User: The target is a DUF7674 domain-containing protein.

Target sequence: MTMEHEQKSEFEKIQQLEVEALDAIFKGQKKKVVSLFGKAEQLFQKGSSYTRTIISNTFILPLSQLLEMNYSWGKEYLILFPKQLKQEYCRQIYSSGI

Starting minibinder: SAEYQRQMTRFQEFTQALQQLGGDAAAARRAIDELKDFIRELKSWLRQNPDDEDSADFAFESRLMLKDAQQALQAAEAA

Folding the sequences together gives this model.
Amino acid sequence: MTMEHEQKSEFEKIQQLEVEALDAIFKGQKKKVVSLFGKAEQLFQKGSSYTRTIISNTFILPLSQLLEMNYSWGKEYLILFPKQLKQEYCRQIYSSGI
Amino acid sequence: SAEYQRQMTRFQEFTQALQQLGGDAAAARRAIDELKDFIRELKSWLRQNPDDEDSADFAFESRLMLKDAQQALQAAEAA
Repeated sequence: MTMEHEQKSEFEKIQQLEVEALDAIFKGQKKKVVSLFGKAEQLFQKGSSYTRTIISNTFILPLSQLLEMNYSWGKEYLILFPKQLKQEYCRQIYSSGI
Repeated sequence: SAEYQRQMTRFQEFTQALQQLGGDAAAARRAIDELKDFIRELKSWLRQNPDDEDSADFAFESRLMLKDAQQALQAAEAA
């Protein structure tokens, strides 16, 4: 029960981070996007396997899909992925999945 | 390492090739085909070596180059 409650809270925190990143992207706020991607990177580096899976599925995947669908302007934000998020993005594209 | 040098050499060749496309649809198609082969090789290597950060960097940059080449082809065909 306590572990499930903490996992649900972690999920909601990461989803909120993704919502904020999307908003910053649509407003062209690159410095804020760098900051928000940095927060996701820290959570990914320090996180459990569960936390990393949530970031992969609810932050990296939807953001990268949007940016690739809109590559003419989306490239500028894809290149802002920090090292660990970039590696996970590559794993999603070039491995058997999530 | 020998694999890193091989990957770096091929990556640099693609970087130069993309800089030289200049609206040439045939060149863009060739670059796309060759890049897809390189990416498949990186995918195979990363499946066996999942912690290889350098190969992951090459895979990321090669994905972006592929998207650039696809845009170049689309532009060349529209001309």

Advisor: All structures and binding effects here are model predictions, with nothing measured in an assay.

User: What does F60M do?

Advisor: It scores below the starting design, our first reference. Methionine replaces an aromatic ring on binder helix 3 with a flexible chain, but neither design docks reliably, so contacts cannot explain the loss.

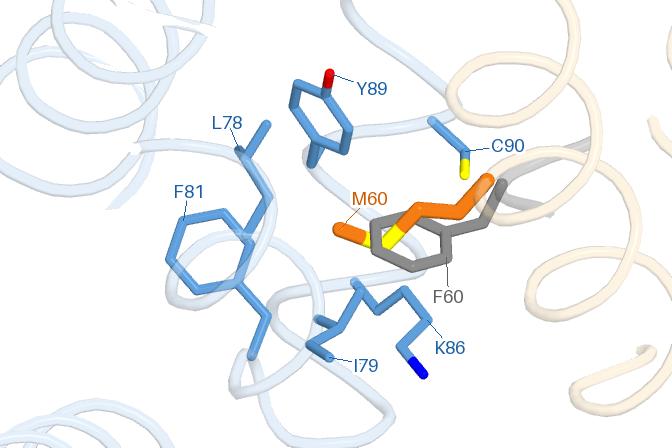
F60M is shown near target Leu78, Ile79, Phe81, Lys86, Tyr89 and Cys90, with the old side chain gray, the new one orange and target residues blue. Dashes in these pictures mark polar contacts in a single prediction; the description keeps to bonds found in a majority of the models.

User: And D68Q, on the same helix?

Advisor: That is a predicted loss. A neutral amide replaces the negative charge of binder Asp68, and the binder's placement remains uncertain.

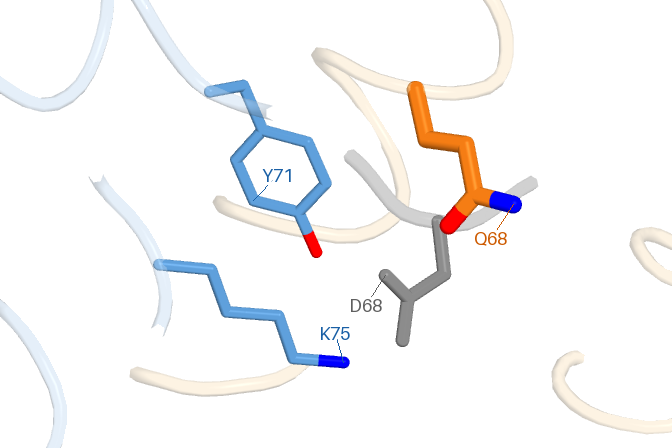
D68Q is shown beside target Tyr71 and Lys75.

User: How does F60R fare?

Advisor: It underperforms the reference in silico. The binder trades a hydrophobic ring for a positive charge, with no dependable pose to interpret.

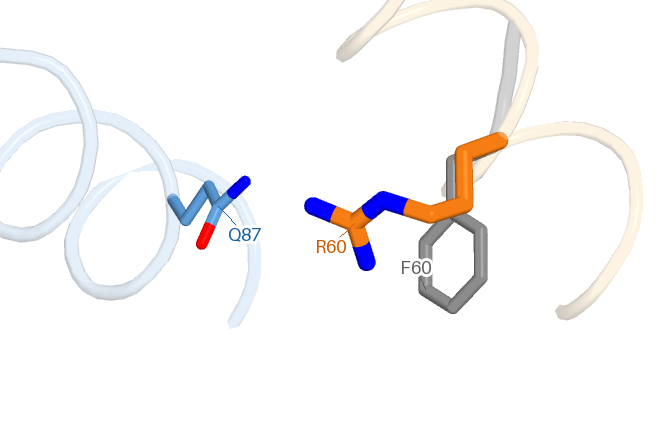
F60R appears near target Gln87, with the old binder overlaid on the new pose.

User: What about D68W?

Advisor: This mutant comes out behind in the prediction. A bulky indole in place of the small acid leaves the docking unresolved.

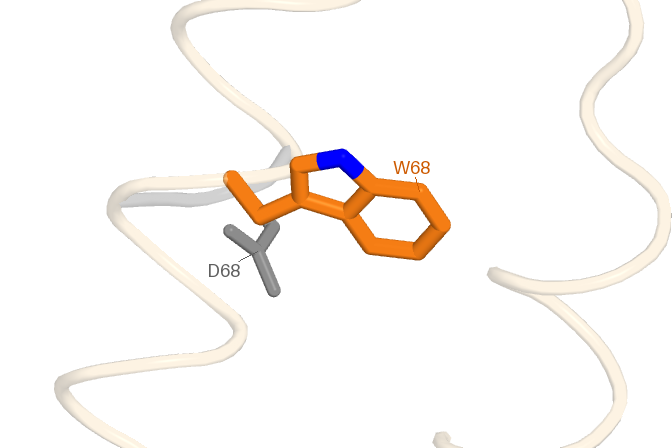
D68W is shown with the old binder overlaid on the new pose and no target residue close enough to draw.

User: And D68E?

Advisor: It scores below the reference. Glutamate keeps the charge and reaches one carbon farther, but there is still no trustworthy interface.

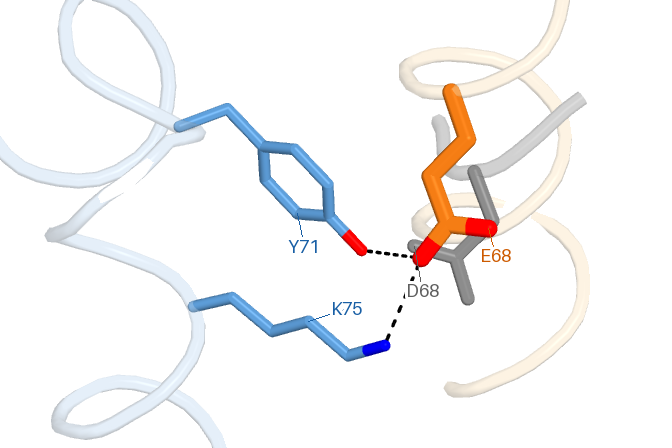
D68E appears with target Tyr71 and Lys75.

User: What happens with A56L?

Advisor: It brings a large predicted gain and becomes the reference. The binder now has a defined pose, with Leu56 on helix 3 resting against target Gln87, Cys90 and Arg91. Leucine plausibly gives a foothold on this target helix that alanine's methyl is too short to provide.

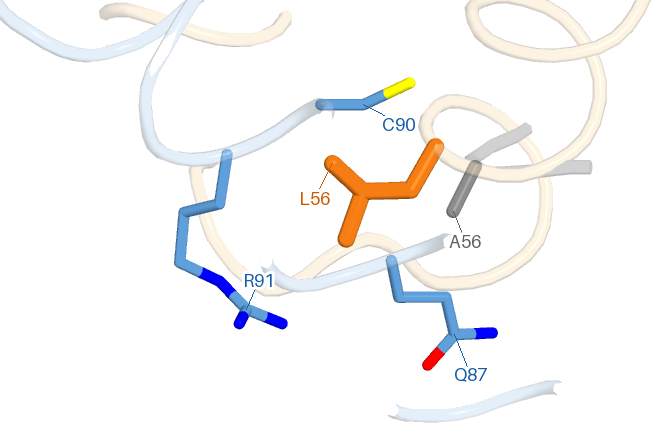
A56L is shown with target Gln87, Cys90 and Arg91.

User: What does adding A59L do?

Advisor: It outperforms the reference in silico and is kept. Binder Ala59, a turn along helix 3, touches target Cys90 and Tyr94; leucine also reaches Ile93, probably filling this hydrophobic patch more fully.

Nearby contacts shift too. Binder Lys43 meets target Ile93, binder Arg47 hydrogen-bonds to the backbone of target Tyr94, and binder Leu56 trades target Arg91 for Tyr94. Binder Ile39 leaves that tyrosine, and the backbone of binder Pro50 loses its hydrogen bond to target Arg91.

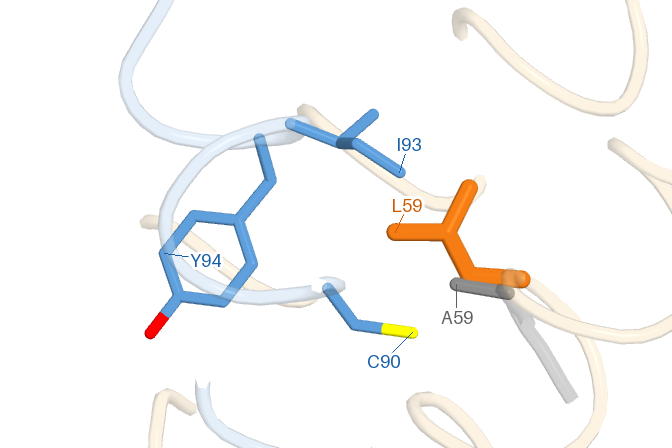
A59L appears beside target Cys90, Ile93 and Tyr94.

User: And L59W at that position?

Advisor: It scores far below the reference. Leucine's fit against target Cys90, Ile93 and Tyr94 gives way to uncertain docking, which suggests that tryptophan is too bulky here.

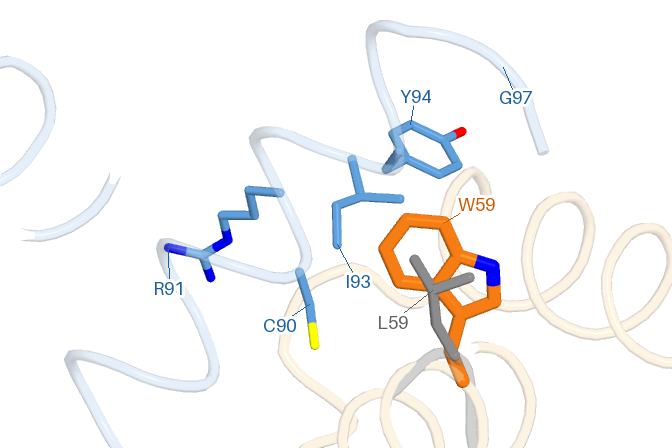
L59W is shown among target Cys90, Arg91, Ile93, Tyr94 and Gly97.

User: How does L56M compare?

Advisor: It comes out ahead in the prediction and carries forward. In the reference, binder Leu56 lies against target Gln87 and Tyr94; methionine keeps both and adds Cys90. Its longer, unbranched chain may follow this surface better, although binder Leu59 loses target Cys90 and binder Arg63 loses a hydrogen bond to target Tyr89.

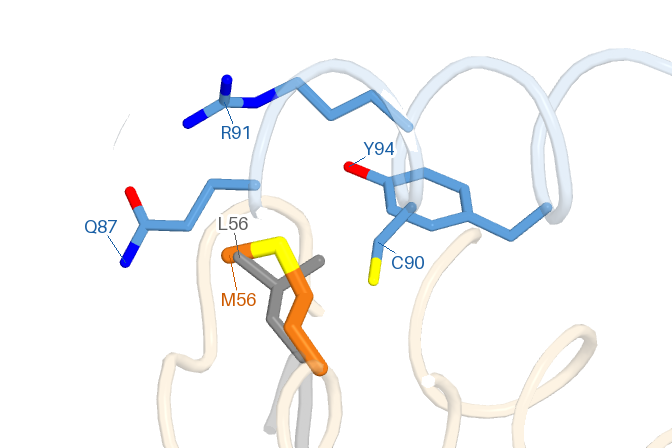
L56M appears with target Gln87, Cys90, Arg91 and Tyr94.

User: What does F60Y give?

Advisor: A predicted loss, so Phe60 stays. Either ring sits against target Lys86, Tyr89 and Cys90, but binder Lys43 loses a hydrogen bond to the backbone of target Ile98. The added hydroxyl may be costly to bury, though the ring's unchanged contacts do not establish that.

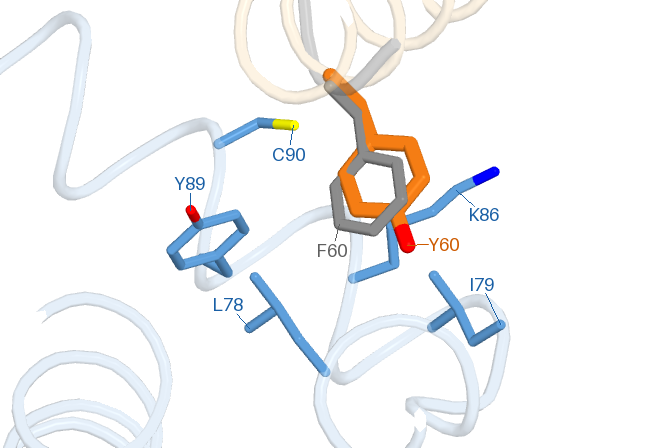
F60Y is shown near target Leu78, Ile79, Lys86, Tyr89 and Cys90.

User: What about A31L + K67M + D68E + Q71S?

Advisor: The combination scores above the reference, and all four mutations are kept. On helix 3, binder Met67 retains lysine's contacts with target Glu68 and Tyr71 and adds Gly74 and Lys75, perhaps because a neutral chain sits more easily beside that positive charge. The binder's own Glu68 keeps aspartate's salt bridge to target Lys75 but loses its hydrogen bond and packing with target Tyr71.

Binder Ser71 settles against that tyrosine, where glutamine only grazes it and target Ser72. Binder Leu31 on helix 2, like alanine, makes no lasting target contact.

Elsewhere, binder Leu59 regains target Cys90 and binder Phe60 gains target Leu78 and Ile79, while binder Met56 and Leu64 leave target Tyr94 and Tyr71, respectively. No single mutation can take the credit, and the earlier loss with D68E alone comes from a different background.

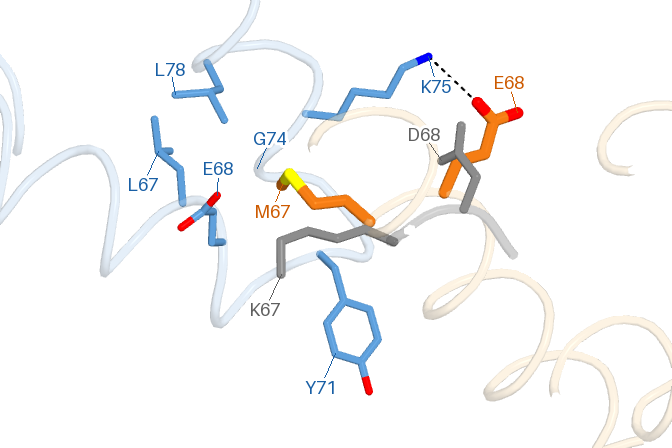
K67M + D68E appears with target Leu67, Glu68, Tyr71, Gly74, Lys75 and Leu78.

User: How does R63K do?

Advisor: It scores about level with the reference, which keeps Arg63. On helix 3, lysine preserves the salt bridge to target Glu68 and the contact with Ile93, but drops the hydrogen bond to Tyr89. Charge and reach seem to matter more than that bond.

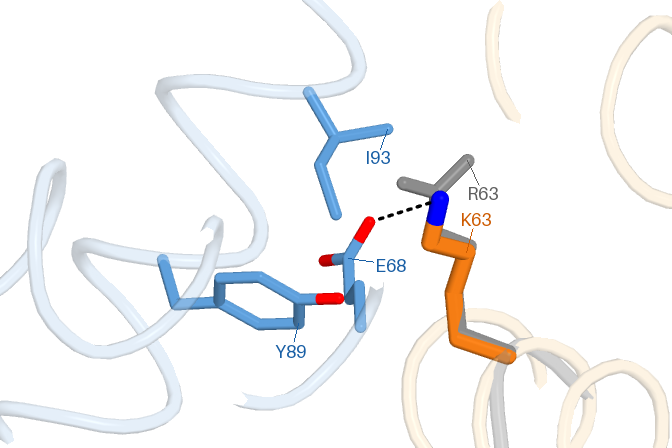
R63K is shown with target Glu68, Tyr89 and Ile93.

User: And L64I?

Advisor: The prediction is essentially unchanged, and Leu64 stays on helix 3. Both isomers nestle against target Lys75, Leu78 and Ile79, so this patch appears to accept either branching pattern. Binder Met56 also regains target Tyr94, without evident benefit.

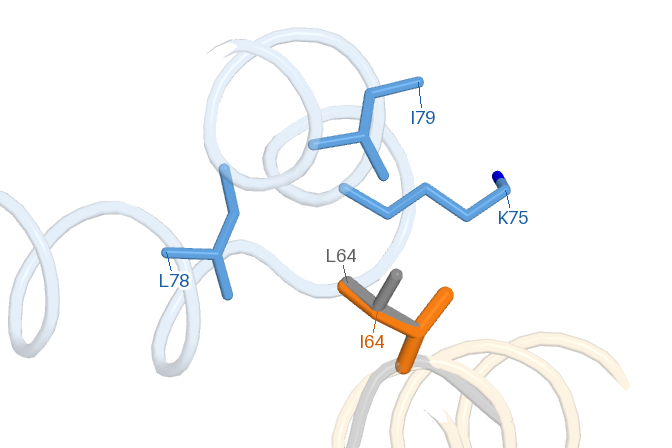
L64I appears beside target Lys75, Leu78 and Ile79.

User: What happens with M56E + F60R + L64V + M67Q?

Advisor: This mutant falls far behind in the prediction and has no reliable pose. In the reference, these four binder residues form a nonpolar stripe along helix 3, running from target Gln87 and Cys90 past Leu78 and Ile79 to Tyr71. Making three polar or charged and shortening the other probably disrupts that packing, but their individual effects cannot be separated here.

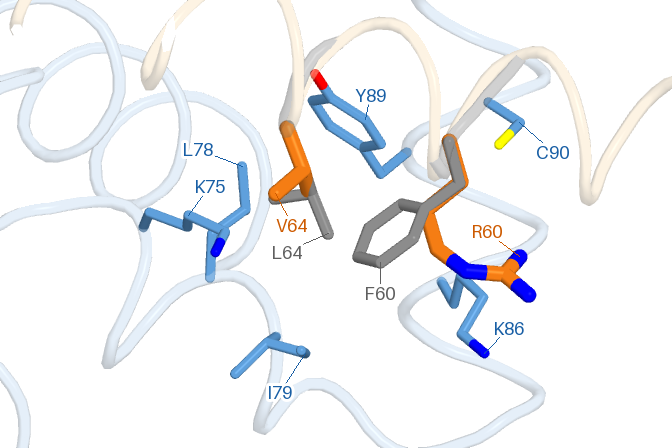
F60R + L64V is overlaid on the earlier design's pose, with target Lys75, Leu78, Ile79, Lys86, Tyr89 and Cys90.

User: What does L64K do?

Advisor: It causes a large predicted loss. The binder adopts a different pose, in which Lys64 has no consistent partner to replace leucine's contacts with target Lys75, Leu78 and Ile79. A positive charge likely suits neither the hydrophobic pair nor the neighboring lysine.

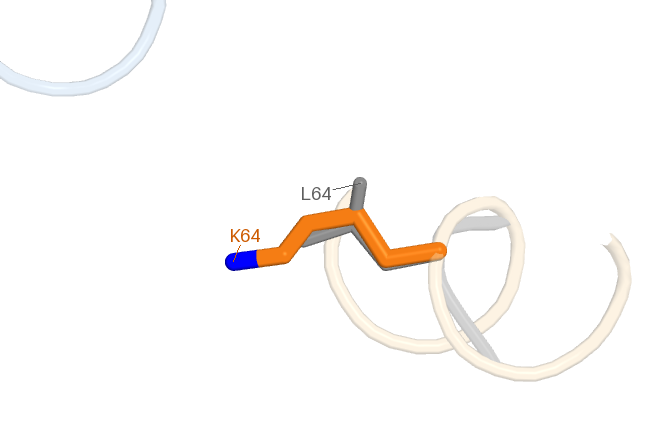
L64K is shown with the old binder overlaid on the new pose and no target residue near enough to draw.

User: And M56E by itself?

Advisor: It roughly ties with the reference in silico, so Met56 remains. Glutamate touches target Gln87 and Cys90 just as methionine does, suggesting that reach and flexibility count for more than hydrophobicity here. This mutation alone therefore does not account for the large loss seen alongside F60R + L64V + M67Q.

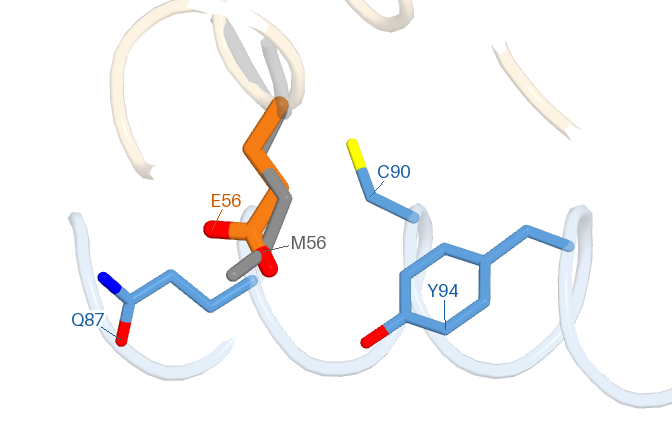
M56E appears near target Gln87, Cys90 and Tyr94.

User: How does R47Y fare?

Advisor: It underperforms in silico by a wide margin. Arg47, on binder helix 2, lies along target Tyr94 and hydrogen-bonds to its backbone, whereas the new ring only brushes it. Binder Pro50 gains packing and a backbone hydrogen bond with that target residue, and binder Met56 touches it again, but these apparently cannot replace arginine's long reach and hydrogen bond.

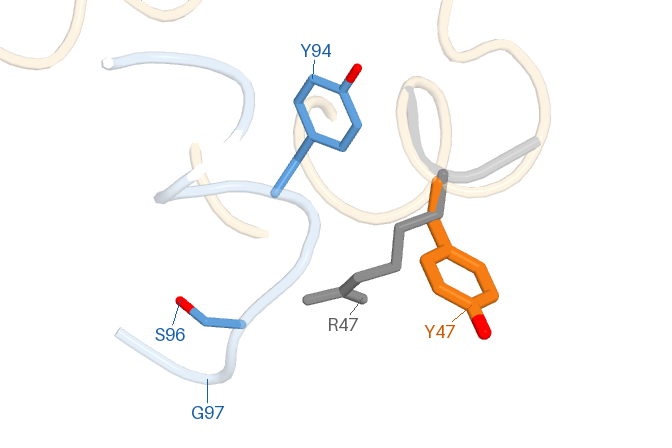
R47Y is shown with target Tyr94, Ser96 and Gly97.

User: Which design is best overall, and what does this target want from a binder?

Advisor: The best carries A31L + A56M + A59L + K67M + D68E + Q71S. It scores far above the start and has a confidently predicted interface.

Final sequence: SAEYQRQMTRFQEFTQALQQLGGDAAAARRLIDELKDFIRELKSWLRQNPDDEDSMDFLFESRLMLMEAQSALQAAEAA

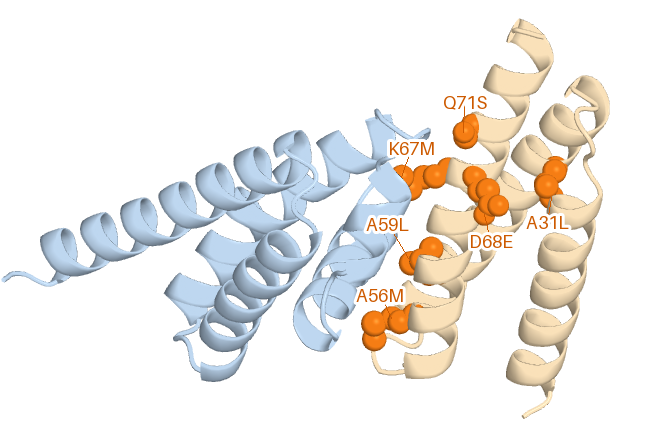
The whole final complex shows the target in pale blue and the binder in pale orange, with side chains that differ from the start as orange spheres.

The predictions favor a largely nonpolar face on binder helix 3: Leu59 against target Cys90, Ile93 and Tyr94; Phe60 spanning target Leu78, Ile79, Lys86, Tyr89 and Cys90; and leucine or isoleucine at binder position 64 against target Lys75, Leu78 and Ile79. Binder position 56 does best with a long, flexible chain, either methionine or glutamate.

Around that core, they favor binder Arg47 reaching the backbone of target Tyr94, and arginine or lysine at binder position 63 pairing with target Glu68. Binder Met67, Glu68 and Ser71 cover the region around target Tyr71 and Lys75, though they are supported only as part of a group.

In the binder, the predictions argue most strongly against tryptophan at 59, lysine at 64, tyrosine at 47 and making the nonpolar face broadly polar. They also disfavor replacing Phe60 with tyrosine or, on less certain structural evidence, methionine or arginine.